Biochemist: The target is the flagellar protein FlgN from Thioclava: MKTKDDAAIEQVVDILRQERAAIRDADFPKMAILIARKEAAIEGIRSLPLIKIRHIKEMSLANQRLLEAALKGIRAAQSRLSVIQQTARSFQSYDAMGRGQKISGQSGSVEKRA

The starting minibinder is: SREERLRRRAAEMGVTLEQLKEQLEVQAQENRIYLSNPAARSGGMAEQAEYFRARGRATLAILMGPEEVARALQ

Folding the sequences together gives this model.
Amino acid sequence: MKTKDDAAIEQVVDILRQERAAIRDADFPKMAILIARKEAAIEGIRSLPLIKIRHIKEMSLANQRLLEAALKGIRAAQSRLSVIQQTARSFQSYDAMGRGQKISGQSGSVEKRA
Amino acid sequence: SREERLRRRAAEMGVTLEQLKEQLEVQAQENRIYLSNPAARSGGMAEQAEYFRARGRATLAILMGPEEVARALQ
């Protein structure tokens, strides 16, 4: 027979498994639903002994690391896209500029990163 | 023997096989999104991910305290 504490723990574990899958898929609508459920469910277990919630802490940390890797990948992809767009702009203005000195033209662009 | 190479690599690094596999999973996540995510062209995706990063960190602080979260995620 499951205790009330065991049932609450199992609920959080199930939410964390679904959260991990949603993070892997970058499924933000699903993440919004799951994070609200996770926050509510964690209130029911946060006062339990460390031995009972240690796995939940480990899973939560692993999911957070996976989410931060997703954010890093998103930001890196956006930076790559910005470079591609800047290069395309340079090709478009190449015809307009004709034969210019290449040395001075692009050095300032790297300072606007964000 | 791929499994055997991973076990040896984990031992050389001083981590468990499980820890090594998780580190590789995290790296795979970043690379997959970097190389293939067409939604990165949307200006809202980074903001959405940052929003969930912040809320997830707050939940971790409830479970383990803000000091431990800072050390674990540095």
């Amino acid at each position: 027979m499951k205790t009330k504490d065991d049932a609450a723990i199992e609920q959080v574990v199930d939410i964390l498994r679904q959260e991990r899958a949603a993070i892997r898929d970058a499924d933000f609508p699903k993440m919004a639903i799951l994070i609200a459920r996770k926050e509510a469910a964690i209130e029911g277990i946060r006062s339990l002994p460390l031995i009972k919630i240690r796995h939940i802490k480990e899973m939560s940390l692993a999911n957070q690391r996976l989410l931060e890797a997703a954010l890093k990948g998103i930001r890196a992809a956006q930076s790559r896209l910005s470079v591609i767009q800047q290069t395309a702009r340079s090709f478009q203005s190449y015809d307009a500029m004709g034969r210019g000195q290449k040395i001075s033209g692009q050095s300032g662009s790297v300072e606007k990163r964000a | 023997s791929r499994e055997e190479r991973l076990r040896r690599r984990a031992a050389e690094m001083g981590v468990t096989l499980e820890q090594l596999k998780e580190q590789l999973e995290v790296q795979a996540q970043e690379n997959r999104i970097y190389l293939s995510n067409p939604a990165a062209r949307s200006g809202g995706m980074a903001e959405q991910a940052e929003y969930f990063r912040a809320r997830g960190r707050a939940t971790l602080a409830i479970l383990m305290g803000p000091e431990e979260v800072a050390r674990a995620l540095q």

Structural biologist: Every structure and outcome here is a computed prediction, untested by experiment.

Biochemist: The binder's Gln29 hydrogen-bonds to the backbone of target Ile23 and touches Leu66, Ala69 and Ala70. Its Leu60 lies against target Ser60, Leu61 and Gln64. What happens with Q29L and L60Y?

Structural biologist: Predicted binding gets much weaker, so the starting design remains the template, our best so far. Leu29 cannot make the hydrogen bond, and Tyr60 retains only target Ser60, perhaps being too bulky. Either edit could be responsible.

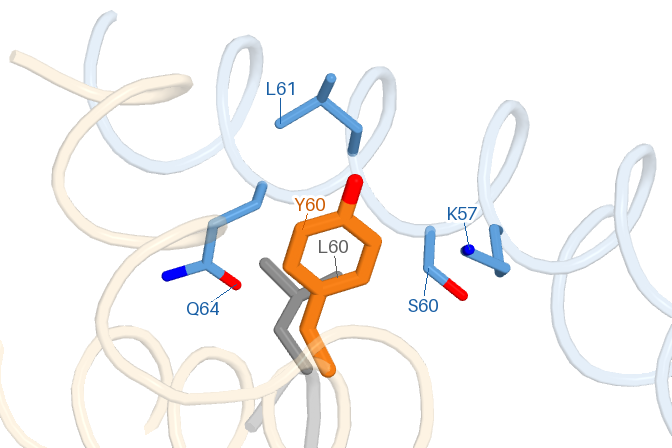
L60Y beside target Ser60, Leu61 and Gln64, with the old side chain gray, the new one orange and target residues blue. Each close-up shows one of several predicted models, with close polar atoms joined by dashes; only those that persist from model to model count as bonds in the text.

Biochemist: Binder Glu25 forms a salt bridge with target Arg24, and binder Arg41 touches target Leu81. True or false: the design with E25G and R41W binds less tightly than the template.

Structural biologist: True, as modelled. Trp41 still reaches Leu81, but Gly25 loses the salt bridge, and binder Glu22 loses its own with target Arg20. Glycine may also loosen the helix.

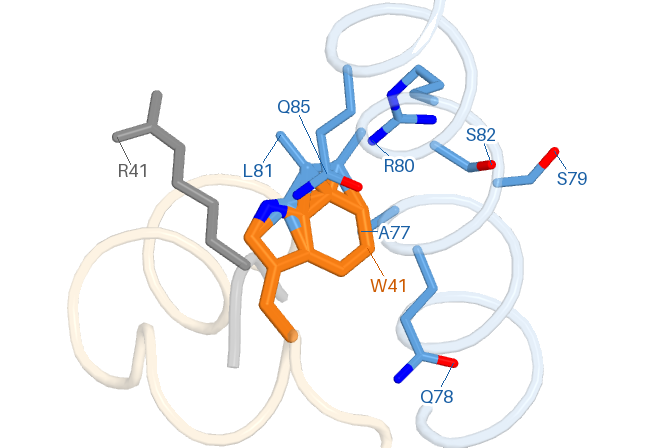
R41W near target Ala77, Arg80 and Leu81.

Biochemist: Binder Val26 rests on target Arg65, and binder Tyr34 on target Ala76, Ala77 and Arg80. Do V26F and Y34W hurt or help?

Structural biologist: They hurt predicted binding badly, and no reliable arrangement of the complex emerges. Both side chains grow, so crowding is plausible, though there are no contacts to confirm it.

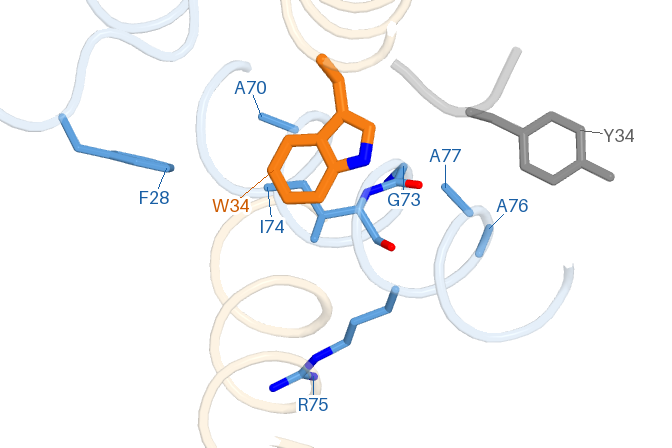
Y34W overlaid on the template's pose, near target Gly73, Ile74, Ala76 and Ala77.

Biochemist: Binder Ile33 covers target Ala70, Gly73 and Ile74. Could I33L, with Y34F next door, boost affinity?

Structural biologist: No, predicted binding stays level, and the template stands. Leu33 keeps target Ala70 and Ile74, while Phe34 keeps Ala77 and Arg80. Similar shapes probably preserve the packing, and the tyrosine hydroxyl seems dispensable in this pose.

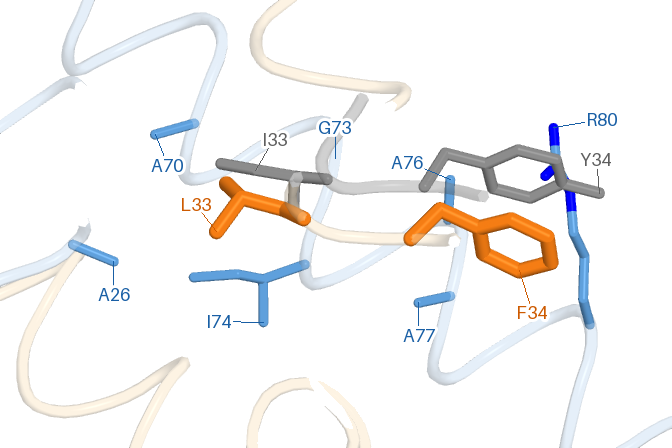
I33L and Y34F beside target Ala70, Ile74, Ala77 and Arg80.

Biochemist: Binder Phe52 sits on target Phe28, Met31, Ala32 and Ile35, and binder Leu73 on target Leu61 and Gln64. Your verdict on F52N with L73V: tighter, looser or the same?

Structural biologist: Much looser in the prediction, with no dependable docking. Small, polar asparagine probably covers that greasy patch poorly, and valine has less reach than leucine.

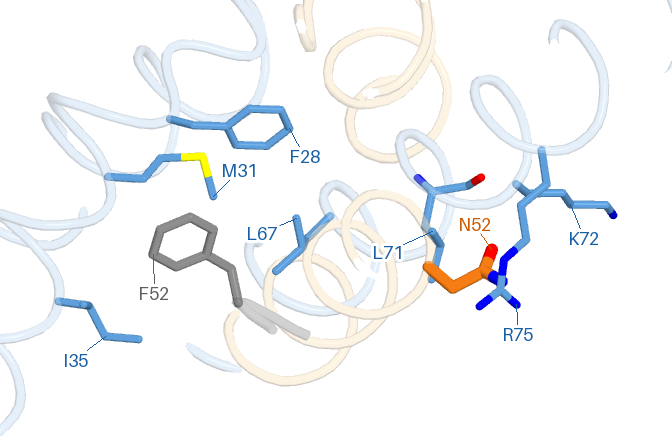
F52N overlaid on the template's pose, near target Phe28, Met31 and Ile35.

Biochemist: Binder Arg53 pairs with target Glu68 and makes a backbone hydrogen bond with Gln64. Binder Arg55 pairs with target Glu39 and touches Ile35. True or false: R53Y with R55V changes binding very little.

Structural biologist: False; computed binding deteriorates. Tyr53 keeps the hydrogen bond and packs against target Gln64, Leu67 and Glu68, and Val55 still touches Ile35. Both salt bridges vanish, however, and packing apparently cannot replace them.

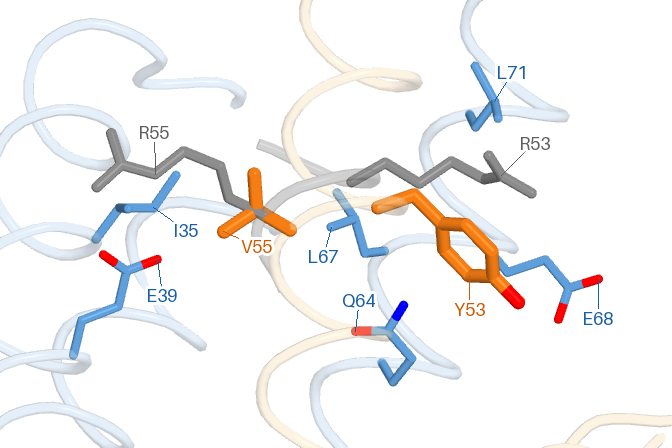
R53Y and R55V among target Ile35, Glu39, Gln64, Leu67 and Glu68.

Biochemist: Binder Glu30 leans on target Ala69 and Lys72. What happens if we combine E30F with F52A, on the target's Phe28 patch?

Structural biologist: Predicted binding gets far weaker, and the binder's placement becomes uncertain. Alanine presumably leaves the patch underfilled, although the new ring at 30 could also interfere.

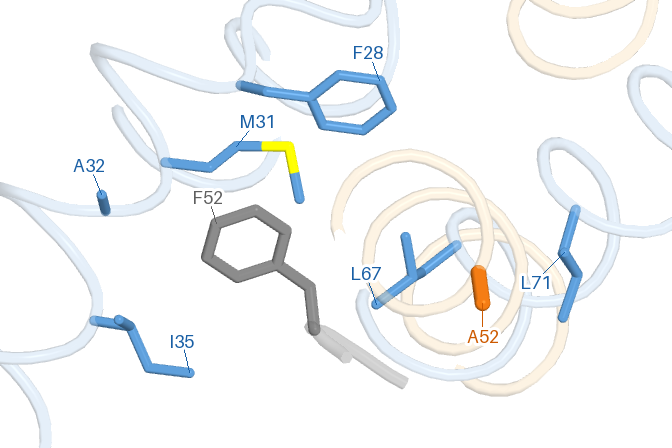
F52A overlaid on the template's pose, near target Phe28, Met31, Ala32 and Ile35.

Biochemist: At those same positions, true or false: E30K with F52L binds less tightly than the template.

Structural biologist: False; modelled binding is roughly equal, and neither edit is kept. Lys30 still touches target Ala69 and Lys72, so a negative charge seems unnecessary there. Leu52 holds target Phe28, Met31 and Ala32, suggesting that an aromatic ring is optional.

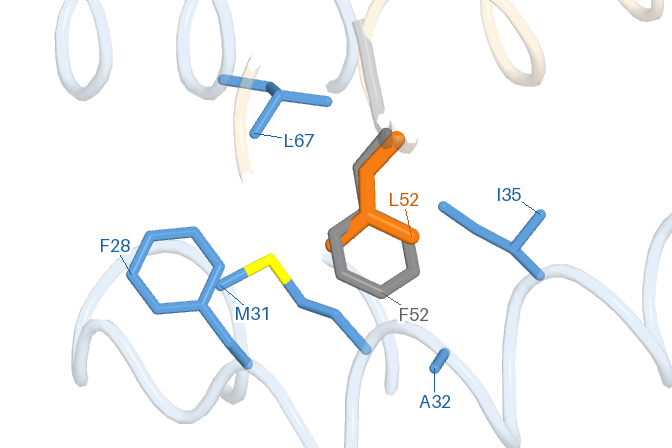
F52L facing target Phe28, Met31, Ala32 and Ile35.

Biochemist: Binder Met45 touches target Phe28 and Ile74, sharing Phe28 with binder Phe52. Say whether M45W with F52M hurts or helps.

Structural biologist: Neither, by prediction, so the template stays. The binder shifts, and Trp45 adds target Leu71 while Met52 retains only Phe28. Packing gained in one place may offset contacts lost elsewhere.

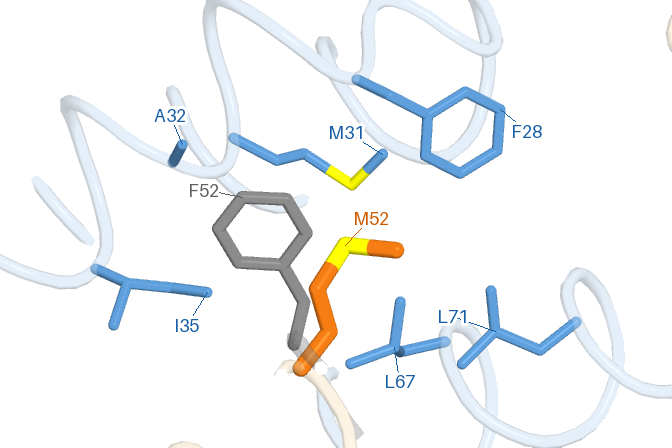
F52M near target Phe28, Met31 and Ile35.

Biochemist: Binder Tyr34 lies across target Ala76, Ala77 and Arg80, while binder Met64 only grazes target Lys57. Could Y34I and M64Q boost binding?

Structural biologist: No, they likely reduce it. Gln64 on the binder now packs against Lys57, but Ile34 hardly reaches Ala77 and Arg80. A branched side chain may cover that surface less well than a flat ring.

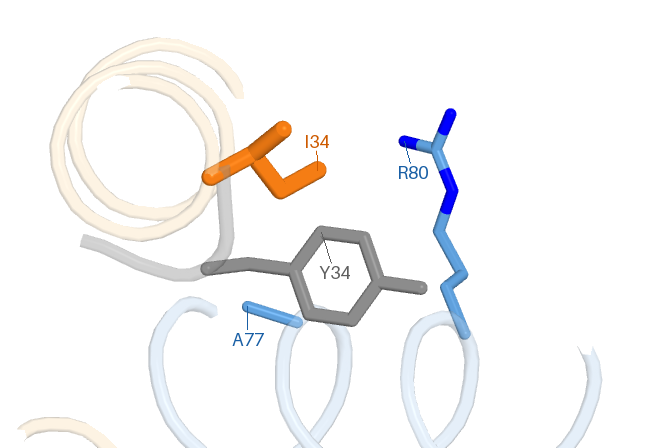
Y34I near target Ala77 and Arg80, with the old binder overlaid on the new pose.

Biochemist: Binder Glu22 pairs with target Arg20, and binder Leu63 touches target Ile42. Give a verdict on E22L with L63E.

Structural biologist: Far looser, as computed, with no trustworthy pose. One edit removes a charge partner and the other brings a charge to a hydrophobic contact, so either could be costly.

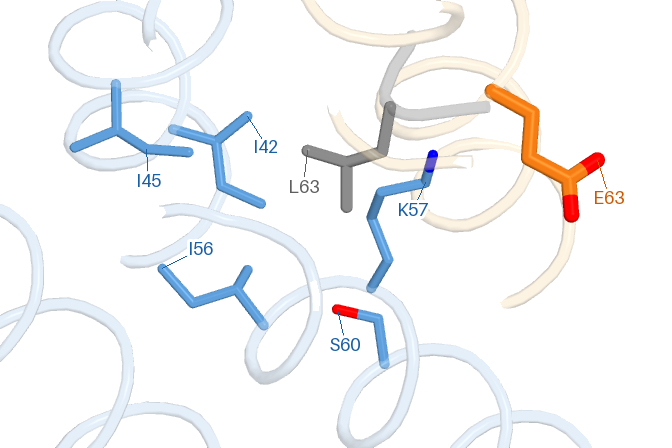
L63E overlaid on the template's pose, near target Ile42, Ile45 and Ile56.

Biochemist: Binder Leu35 has no lasting target contact, whereas Phe52 covers the Phe28 patch. True or false: L35I with F52A makes little difference.

Structural biologist: False; predicted binding worsens. Ile35 on the binder stays out of contact, Ala52 merely brushes target Met31, Ile35 and Leu67, and the pose moves. Lost bulk at 52 is the likelier cause.

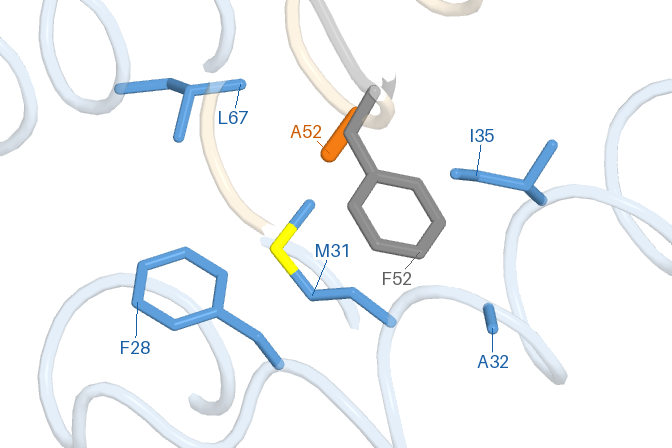
F52A facing target Phe28, Met31, Ile35 and Leu67.

Biochemist: Binder Ser36 also makes no steady contact. What happens with S36R plus F52H on that same patch?

Structural biologist: Predicted binding improves, and this design becomes the template. His52 packs against target Phe28, Met31 and Ile35, so its ring seems large enough despite being more polar. Arg36 stays off the target, while binder Glu50 gains target Leu71 and binder Thr59 moves from Lys38 to Ile42. The contacts don't establish which edit helps.

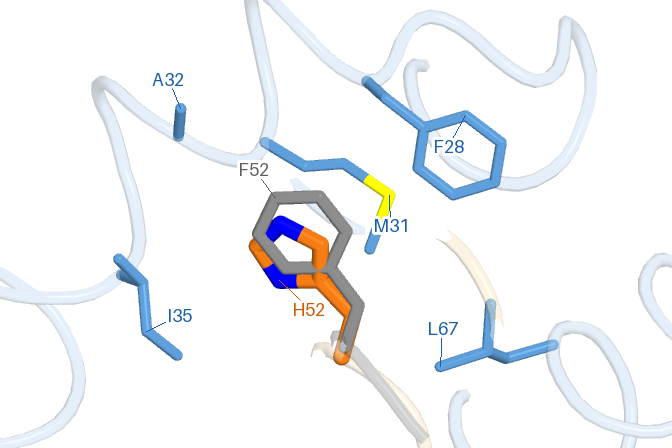
F52H beside target Phe28, Met31 and Ile35.

Biochemist: Binder Ala49 nestles against target Phe28 and Leu71, and binder Gly56 skims target Lys38 and Gln64. True or false: A49D with G56N binds less tightly than the new template.

Structural biologist: True, much less tightly in the model. Asn56 gains hydrogen bonds to target Glu19 and Lys38, but Asp49 puts a charge against Phe28 and Leu71. Shedding its water there is probably expensive, and Asn56 may add crowding.

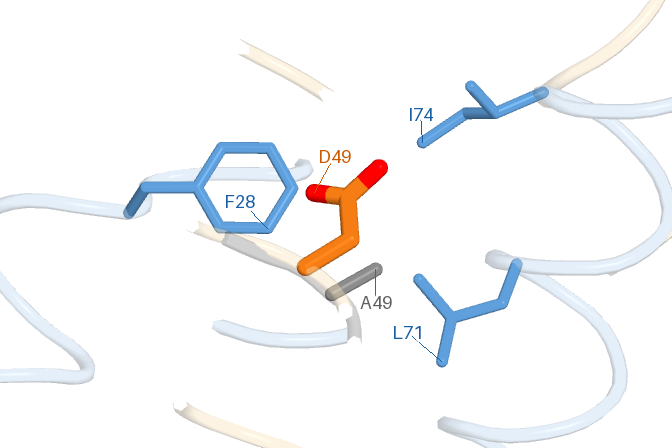
A49D beside target Phe28, Leu71 and Ile74.

Biochemist: Binder Val15, in a loop, has no steady contact. Binder Gln29 still bonds to the backbone of target Ile23 and touches Leu66, Ala69 and Ala70. Do V15I and Q29R hurt or help?

Structural biologist: They help predicted binding, and both join the template. Ile15 reaches target Arg65, while Arg29 only skirts Arg24 and Asp25. Binder Glu22 gains a salt bridge with target Arg24, so the benefit may come from this helix settling differently.

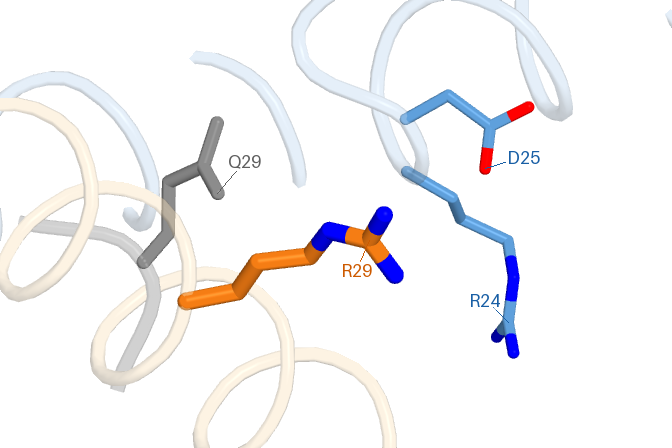
Q29R near target Arg24 and Asp25, with the old binder overlaid on the new pose.

Biochemist: In this template, binder Met45 touches target Phe28 and Ile74, and binder Ala49 touches Phe28. Could M45W with A49D raise affinity?

Structural biologist: No, it is expected to fall sharply. Trp45 adds target Leu71, and Asp49 pairs with Arg75 but leaves Phe28. Trp45 was tolerated in another pairing, while both Asp49 designs fare badly, which casts suspicion on the aspartate.

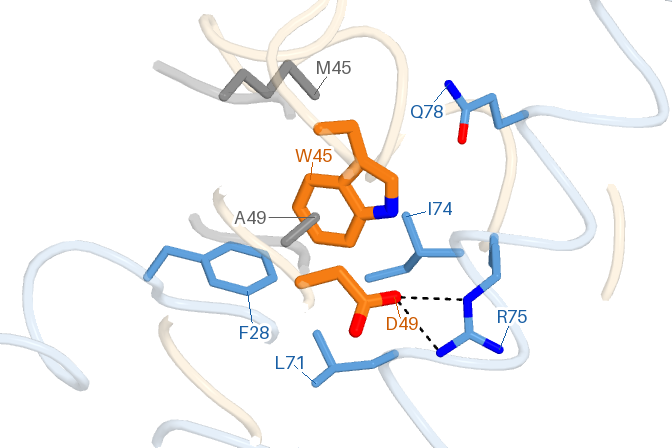
M45W and A49D near target Phe28, Leu71, Ile74 and Arg75, with the old binder overlaid on the new pose.

Biochemist: Binder Glu22 now pairs with target Arg20 and Arg24 and touches Leu66, while binder Arg41 touches target Leu81. Your verdict on E22S with R41Y?

Structural biologist: Much looser, the prediction says. Neither new residue holds a steady target contact. Short, uncharged serine cannot bridge the arginines, which plausibly explains much of the loss.

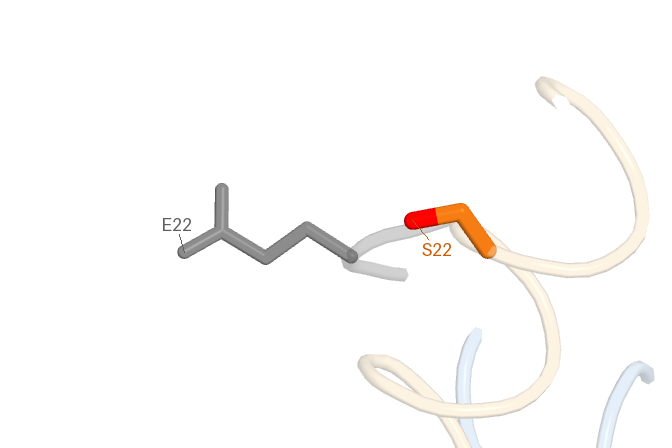
E22S, with the old binder overlaid on the new pose and no target residue close enough to draw.

Biochemist: Binder Arg29 lies at the edge of target Arg24 and Asp25, and binder His52 touches target Met31, Ile35 and Leu67. True or false: R29Y with H52F changes binding very little.

Structural biologist: False; computed binding deteriorates greatly. Tyr29 bonds to the backbone of target Ile23 and packs against Arg24, Ala26, Ala70 and Ile74, while Phe52 regains its original patch. Yet the binder shifts, parting its Ile15 from target Arg65 and its Glu22 from Arg20. Local gains may come at the expense of the overall fit.

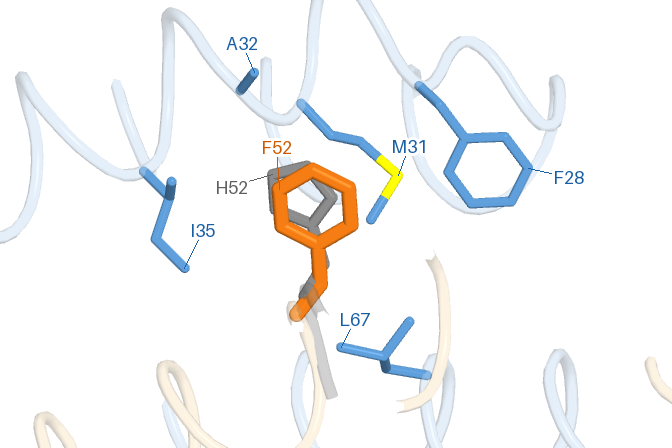
H52F facing target Phe28, Met31, Ala32 and Ile35.

Biochemist: Which design is best overall?

Structural biologist: The one carrying V15I, Q29R, S36R and F52H, predicted to bind far better than the start: SREERLRRRAAEMGITLEQLKEQLEVQARENRIYLRNPAARSGGMAEQAEYHRARGRATLAILMGPEEVARALQ

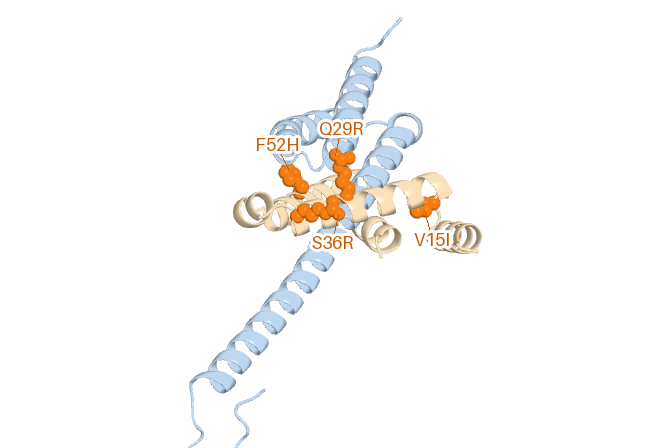
The final complex, with the target pale blue, the binder pale orange and side chains that differ from the start as orange spheres.

Biochemist: What does this target want from a binder?

Structural biologist: The predictions favor hydrophobic packing flanked by matching charges, though paired edits leave individual contributions uncertain. Around target Phe28, Met31 and Ile35, they favor a sizeable nonpolar binder residue at 45, alanine at 49 and histidine at 52, where phenylalanine, leucine and methionine also serve in earlier designs. Binder Tyr34 covers target Ile74, Ala77 and Leu81, and leucines at 60, 63 and 73 cover Leu61 and Ile42.

For charges, they favor binder Glu22 and Glu25 facing target Arg20 and Arg24, and binder Arg53 and Arg55 facing Glu68 and Glu39. Ile15 with Arg29, and Arg36 with His52, are best kept as pairs.

They disfavor removing those salt bridges, acids at 49 or 63, alanine or asparagine at 52, and large rings at 26, 29 or 60. Extra contacts at one position are no guarantee of tighter predicted binding.